# Reshaping a helical minibinder against a deaminase

The starting design is an 83-residue minibinder that lays its third helix across a β-sheet of the target, with its fourth helix running along one edge. The target is a CMP/dCMP-type deaminase domain-containing protein from the Terrabacteria group, possibly a single domain of it.

Target sequence: MCGTVGAAIETATGDVFVGVCVDTASSLGFCAEHSAAAAMLTAGQSEIVRMVAVDRHGAVLAPCGRCREFIIQLDEANVDTLVMTDLDSSIALRELLPFR

Starting design: MPESFETEEGRRAIARFLARRLREGGLDVSEEELLEFFGELDEEEAAAMAFMLIMMAAEDSPETFAEKYRRIVRNFRRARRGS

A model of the two together, with the target as the first chain:
Amino acid sequence: MCGTVGAAIETATGDVFVGVCVDTASSLGFCAEHSAAAAMLTAGQSEIVRMVAVDRHGAVLAPCGRCREFIIQLDEANVDTLVMTDLDSSIALRELLPFR
Amino acid sequence: MPESFETEEGRRAIARFLARRLREGGLDVSEEELLEFFGELDEEEAAAMAFMLIMMAAEDSPETFAEKYRRIVRNFRRARRGS
């Protein structure tokens, strides 16, 4: 279990869901963002207003391309999801998908 | 705050900051109650949750932050009880 990255997702209702990265010996891993989104989906929500991934020290990590695409496909509003780059800065997910 | 969350002193400093902001928003939550909540999460999840809460405290009014915090904790604990 890789557990070195954590992610948090804030939904349009103001709820927060969290998850850790999953990595197995067979290379069937999930990014922490996928884990957090799975918890959100289980709770019946899909619209994300902000998201962040951090390592165990709290340093912000950029989402991979799979996570960006996955999040947008959950809800059309998620093109506007703010991906946090620091405590007071962010970039909209649409800005991280130059081929869309 | 990212570099300090791993240490006990850093976690306590973050909890103290959040407790102060919650109190400004009308919700009396102690530093120890916040540390207890973080301890209910895996370490990496707690770091991500702390980041999100600090951001909310900085961006939202104290009253809005307090309302979101109360709902976040309630919903997290309700989900645990349902498992």
């Amino acid at each position: 279990m890789c557990g070195t990255v954590g992610a948090a997702i804030e939904t349009a209702t103001g709820d927060v869901f969290v998850g850790v990265c999953v990595d197995t010996a067979s290379s069937l891993g999930f990014c922490a963002e996928h884990s957090a989104a799975a918890a959100m989906l289980t709770a019946g929500q899909s619209e994300i207003v902000r998201m962040v991934a951090v390592d165990r020290h709290g340093a912000v990590l950029a989402p991979c391309g799979r996570c960006r695409e996955f999040i947008i496909q959950l809800d059309e509003a998620n093109v506007d999801t703010l991906v946090m780059t620091d405590l007071d800065s962010s970039i909209a997910l649409r800005e991280l998908l130059p081929f869309r | 705050m990212p570099e300090s969350f791993e240490t006990e002193e850093g976690r306590r400093a973050i909890a103290r900051f959040l407790a102060r902001r919650l109190r400004e928003g009308g919700l009396d939550v102690s530093e120890e109650e916040l540390l207890e909540f973080f301890g209910e999460l895996d370490e990496e999840e707690a770091a991500a949750m702390a980041f999100m809460l600090i951001m909310m405290a900085a961006e939202d009014s104290p009253e809005t932050f307090a309302e979101k915090y109360r709902r976040i904790v309630r919903n997290f604990r309700r989900a645990r009880r349902g498992s």

Binder residues A48, M49, F51, M52 and M55 cover the largely nonpolar strands. Around them, binder E59, K68 and R71 form salt bridges with target R50, E10 and D15, respectively.

Every structure and outcome here comes from computational prediction, not measurement. Each design is compared with its parent, the best design up to that point.

## E44R and A48Q

Problem: Binder E44 rests on target T4, V5 and R56, and A48 on target G6, A7 and A8. What follows from E44R with A48Q?

Solution: The design ranks far worse and is dropped. No reliable pose emerges. Glutamine may not fit where alanine meets the sheet, and arginine may repel target R56; either could be responsible.

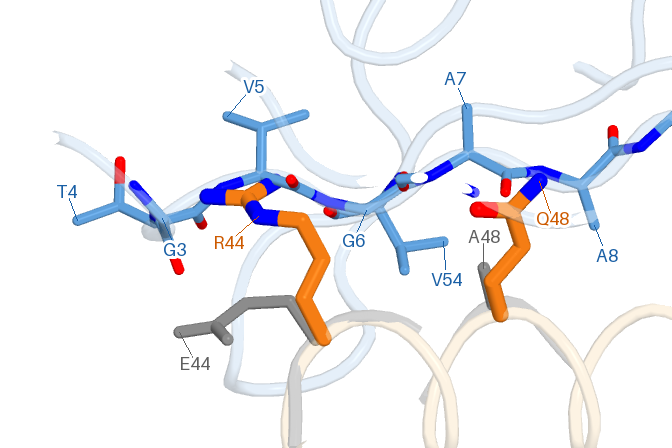
E44R and A48Q overlaid on the parent's pose near target T4 to A8, with old side chains gray, new ones orange and target residues blue. These views use one predicted model apiece and draw its polar contacts as dashes; only those that persist from model to model count as bonds in the text.

## P2Q and E59D

Problem: Binder P2 has no lasting target contact, while E59 pairs with target R50. How do P2Q and E59D fare?

Solution: The pair is predicted to be harmless but no better, so the parent stays. Q2 remains free, D59 keeps the salt bridge, and binder D60 also pairs with R50. A shorter acid apparently suffices.

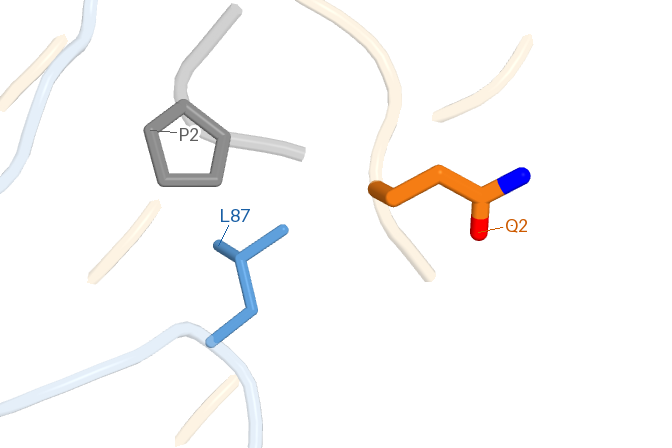
P2Q near target L87, with the old binder overlaid on the new pose.

## S4H and F51Y

Problem: Binder S4 grazes target H57, and F51 lies against target V52, V54, V60, M84, D86 and L87. What do S4H and F51Y do?

Solution: Together they are predicted to improve binding, and both are kept. Y51 leaves D86 but retains the nonpolar contacts and hydrogen-bonds to the backbone of target G58. H4 makes no lasting contact, so tyrosine's added hydroxyl is the likelier cause, though it is not tested alone.

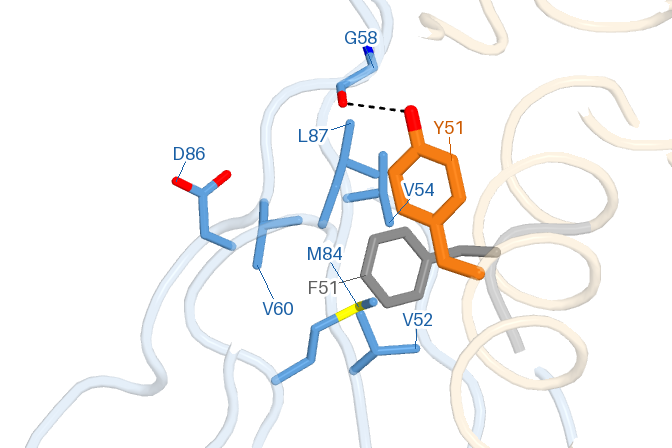
F51Y among target V52, V54, G58, V60, M84 and L87.

## E44R, I54L, M56F and R71V

Problem: Binder E44 touches target T4 and V5, I54 brushes target L87, M56 meets target E10, and R71 bonds to target T13 and D15. What comes of E44R, I54L, M56F and R71V?

Solution: The set is predicted to be very harmful and is discarded. Its placement is uncertain. Valine cannot make arginine's polar bonds, and E44R again puts a positive charge near target R56, but the cause is unresolved.

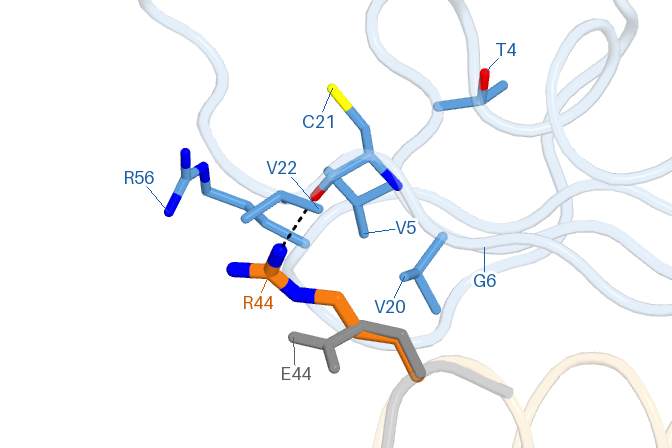
E44R near target T4, V5 and R56.

## E6D, E45Y, M52Y and E59H

Problem: Binder E6 touches target H57, E45 target V18 and V20, and E59 target R50. M52 nestles among target A8, I9, E10, V16, R50, M51 and V52. How does a design with E6D, E45Y, M52Y and E59H rank?

Solution: It ranks far worse, leaving the parent in place. No dependable complex is predicted. A rigid ring may crowd the space that flexible methionine fills, while histidine removes an acid facing R50.

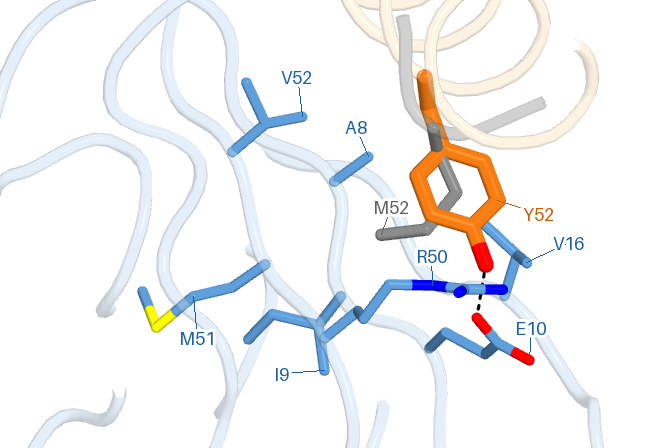
M52Y among target A8 to E10, V16 and R50 to V52.

## A47K and M52V

Problem: Binder A47 sits against target V54, and M52 spans the strands bearing target A8, V16 and V52. What is the effect of A47K with M52V?

Solution: These substitutions are predicted to impair binding severely and are not kept. The pose is unresolved. Valine has less reach than methionine and suits helices less well, and lysine may fit poorly against a nonpolar surface.

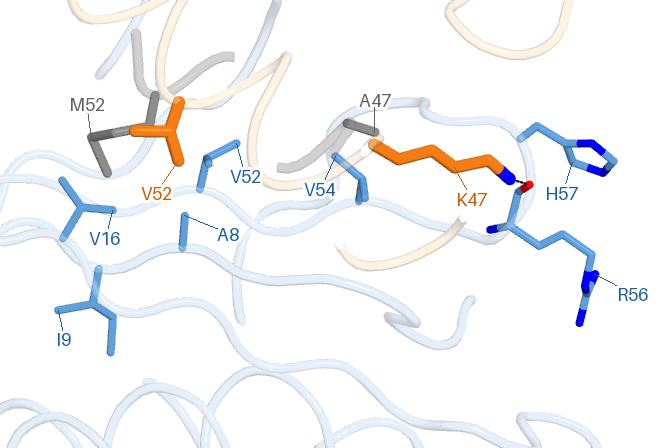
M52V and A47K near target A8, V16, V52 and V54.

## M52I and E59Q

Problem: Binder M52 occupies that same central site, and E59 pairs with target R50. What happens with M52I and E59Q?

Solution: The parent stays, as this design ranks far worse. It has no trustworthy pose. Glutamine keeps glutamate's shape without its charge, and isoleucine is shorter than methionine and branched; either change, or both, could matter.

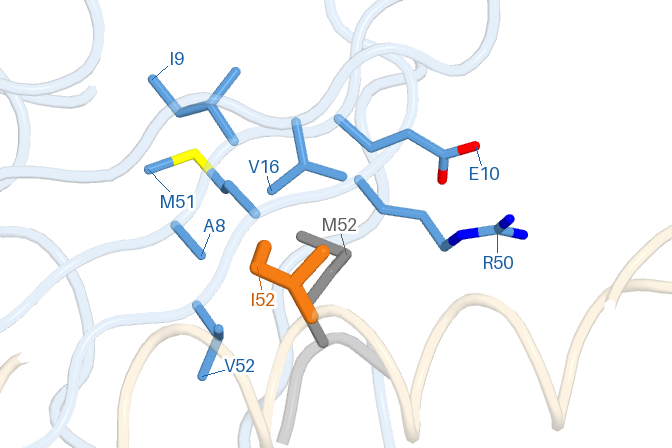
M52I overlaid on the parent's pose near target A8, V16, R50 and V52.

## M1S and A79R

Problem: Binder M1 skims target L87, and A79 has no lasting target contact. What do M1S and A79R bring?

Solution: They are predicted to be helpful and join the parent. S1 makes no steady contact, whereas R79 hydrogen-bonds to the backbone of target V16 and leans on target F17. The long arginine probably extends helix 4's hold on that strand.

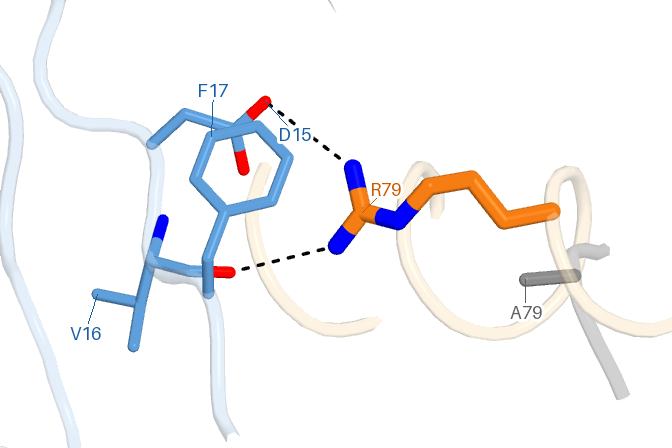
A79R beside target D15, V16 and F17.

## E3Y and M56I

Problem: Binder E3 has no regular target partner, and M56 touches target E10. How do E3Y and M56I compare with the parent?

Solution: The design ranks better and becomes the parent. Y3 just reaches target L87, and I56 lies against both target E10 and R50. Compact isoleucine may fit well against the carbon portions of those side chains, though Y3 could contribute.

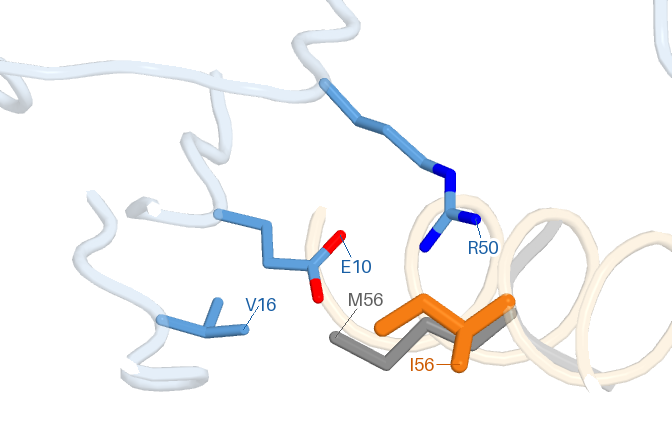
M56I near target E10, V16 and R50.

## E44M, E45V, M52Q and E59A

Problem: Binder E44 touches target T4 and V5, E45 covers target V18 to V20, M52 fills the central site, and E59 pairs with target R50. Where do E44M, E45V, M52Q and E59A lead?

Solution: A large impairment of binding is predicted, so none is retained. M44 meets target G3, T4 and R56, but V45 holds only V18, Q52 loses R50 to V52, and A59 has no salt bridge. Binder A48 and M49 also lose contacts, suggesting that helix 3 sits less snugly.

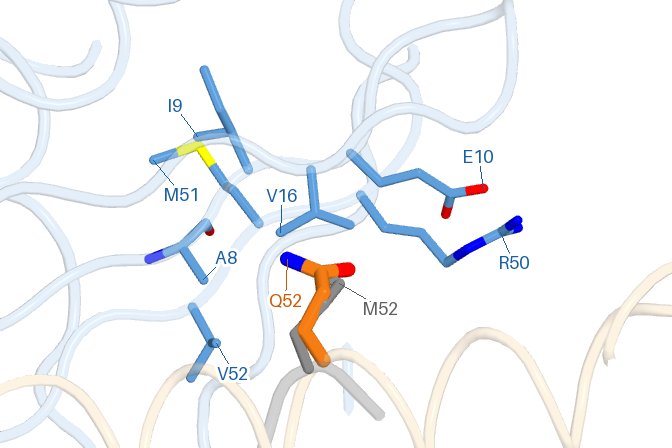
M52Q among target A8 to E10, V16 and R50 to V52.

## A48Q and M49R

Problem: Binder A48 faces target G6 to A8, and M49 covers target V16 and V18. What results from A48Q with M49R?

Solution: The pair is predicted to be strongly harmful and is set aside. No clear binding mode appears. Glutamine may again be too large, and arginine brings charge onto nonpolar valines.

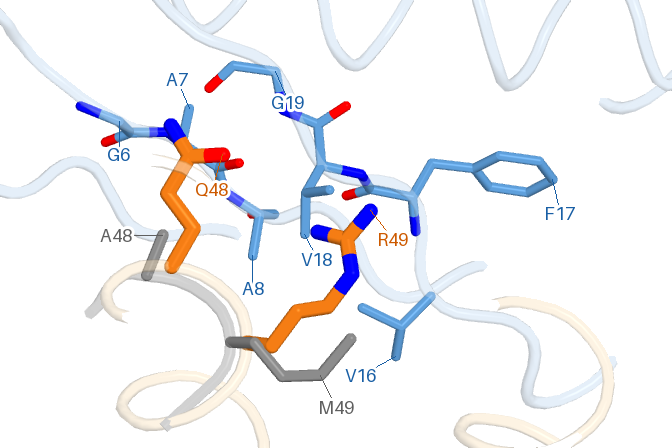
A48Q and M49R overlaid on the parent's pose near target G6 to A8, V16 and V18.

## A48W, I54L, I56N and R79V

Problem: Binder A48 faces target G6 to A8, I54 brushes target L87, I56 meets target E10 and R50, and R79 holds target V16 and F17. How do A48W, I54L, I56N and R79V perform?

Solution: This design ranks far worse and is dropped. Its position is indeterminate. Tryptophan probably cannot fit alanine's space, although losing the isoleucine packing at 56 and the hydrogen bond at 79 could also count.

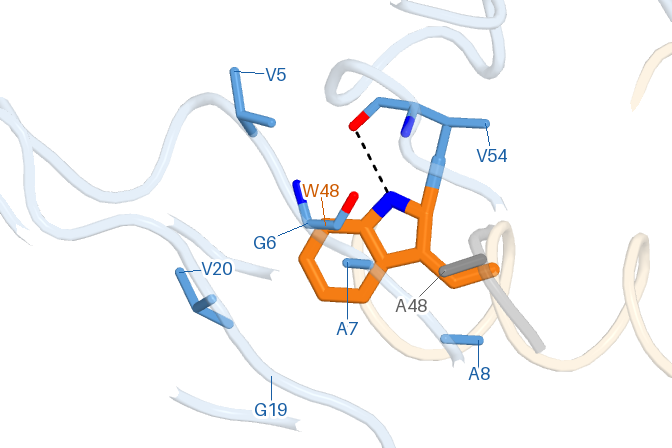
A48W over target G6, A7 and A8.

## I56W and E59W

Problem: Binder I56 touches target E10 and R50, and E59 pairs with that arginine. What do I56W and E59W change?

Solution: They are predicted to impair binding greatly, and the parent stands. No convincing pose is found. The large rings may crowd this charged edge, and neither replaces the lost acid.

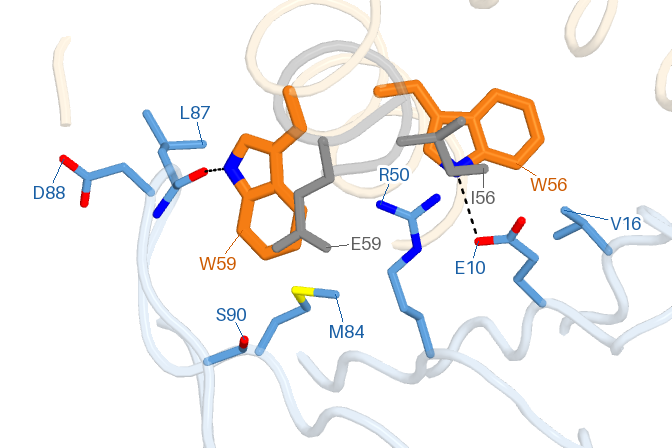
E59W and I56W near target E10 and R50.

## M52I and I72T

Problem: Binder M52 fills the central site, and I72 touches target V16. What is the outcome of M52I with I72T?

Solution: The design ranks about level with the parent and is not adopted. I52 keeps target A8 and R50 to V52 but loses I9, E10 and V16, while T72 still touches V16. Isoleucine is thus tolerated here, which casts suspicion on E59Q in the earlier pairing, though the parents differ.

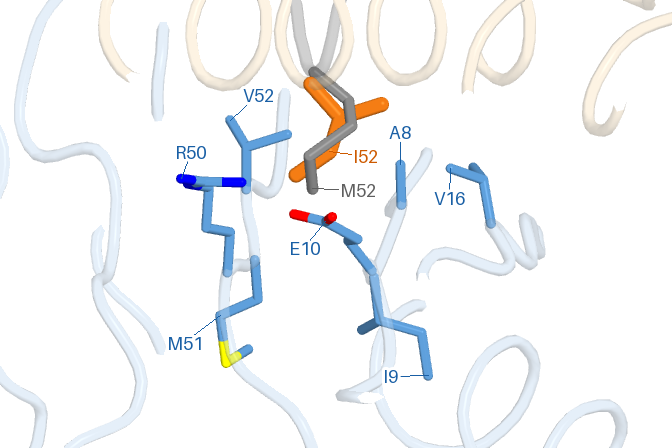
M52I among target A8 to E10, V16 and R50 to V52.

## I56F and D60S

Problem: Binder I56 meets target E10 and R50; D60 pairs with R50 but lies near the like-charged E10. How do I56F and D60S fare?

Solution: They are predicted to be very harmful and are discarded. F56 additionally reaches target V16, but S60 loses the salt bridge, and binder Y51 slips off target V52 and M84. The ring may displace the helix, or the missing acid may loosen it.

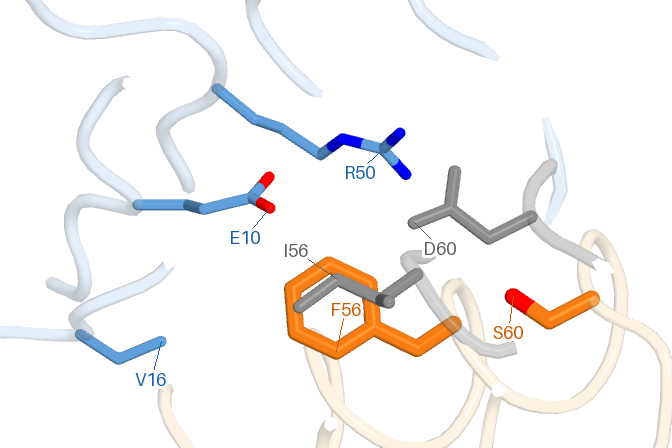
I56F and D60S near target E10, V16 and R50.

## E6D, F17E, L41M and I54L

Problem: Binder E6 touches target H57, L41 touches target V18, I54 brushes target L87, and the binder's F17 has no lasting target contact. What follows from E6D, F17E, L41M and I54L?

Solution: The set is predicted to improve binding and is carried forward. D6 still touches H57, and the other new residues make no steady target contact. The contacts do not explain the gain.

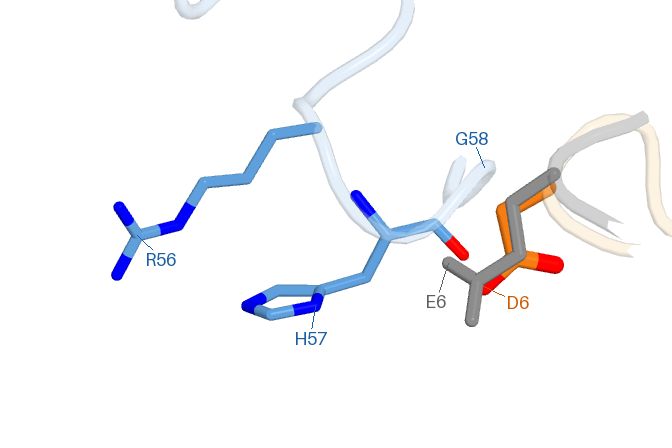
E6D beside target R56, H57 and G58.

## M52R and M55F

Problem: Binder M52 fills the central site, and M55 rests on target R50 and M84. What do M52R and M55F do?

Solution: The design ranks far worse, so the parent remains. It cannot be placed with confidence. Arginine would bury a positive charge near target R50, and phenylalanine may be too rigid for its site.

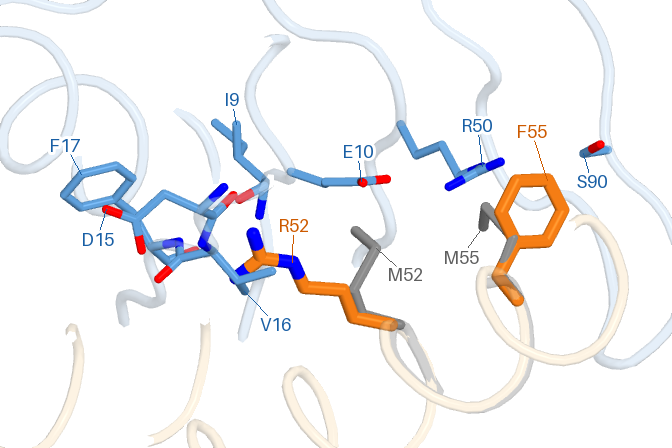
M52R and M55F overlaid on the parent's pose near target E10, V16 and R50.

## The resulting design

The best design carries M1S, E3Y, S4H, E6D, F17E, L41M, F51Y, I54L, M56I and A79R. It ranks far better than the start, and its interface is predicted with confidence.

Final design: SPYHFDTEEGRRAIARELARRLREGGLDVSEEELLEFFGEMDEEEAAAMAYMLLMIAAEDSPETFAEKYRRIVRNFRRRRRGS

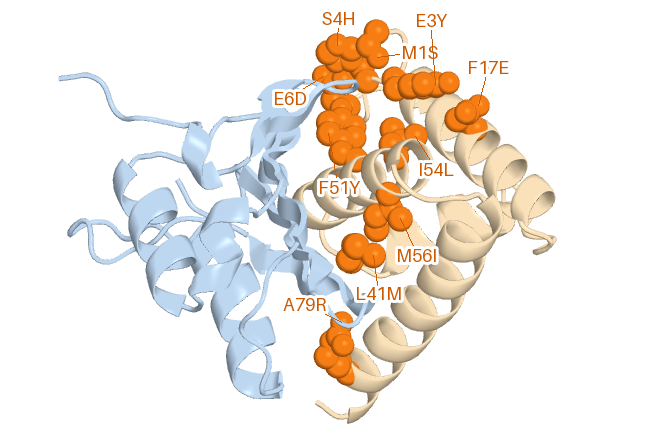
The whole final complex, with the target pale blue, the binder pale orange and side chains that differ from the start as orange spheres.

## What this target wants

The predictions favor a helix seated closely on the sheet, with alanine at binder position 48 over target G6 to A8 and methionines at 49, 52 and 55. Isoleucine can serve at 52 in one setting. Tyrosine at 51 combines nonpolar packing with a hydrogen bond to target G58, and isoleucine suits 56.

At the rim, they favor acids at binder 59 and 60 near target R50, lysine at 68 facing target E10, and N75, R71 and R79 along target T13 to F17. Binder E44 and E45 pack at the helix's other end.

Because the substitutions come in groups, individual effects remain inferences. The predictions disfavor designs that enlarge position 48, put charge at 49 or 52, place aromatic rings at 52, 55 or 56, introduce arginine at 44, or remove an acid facing target R50.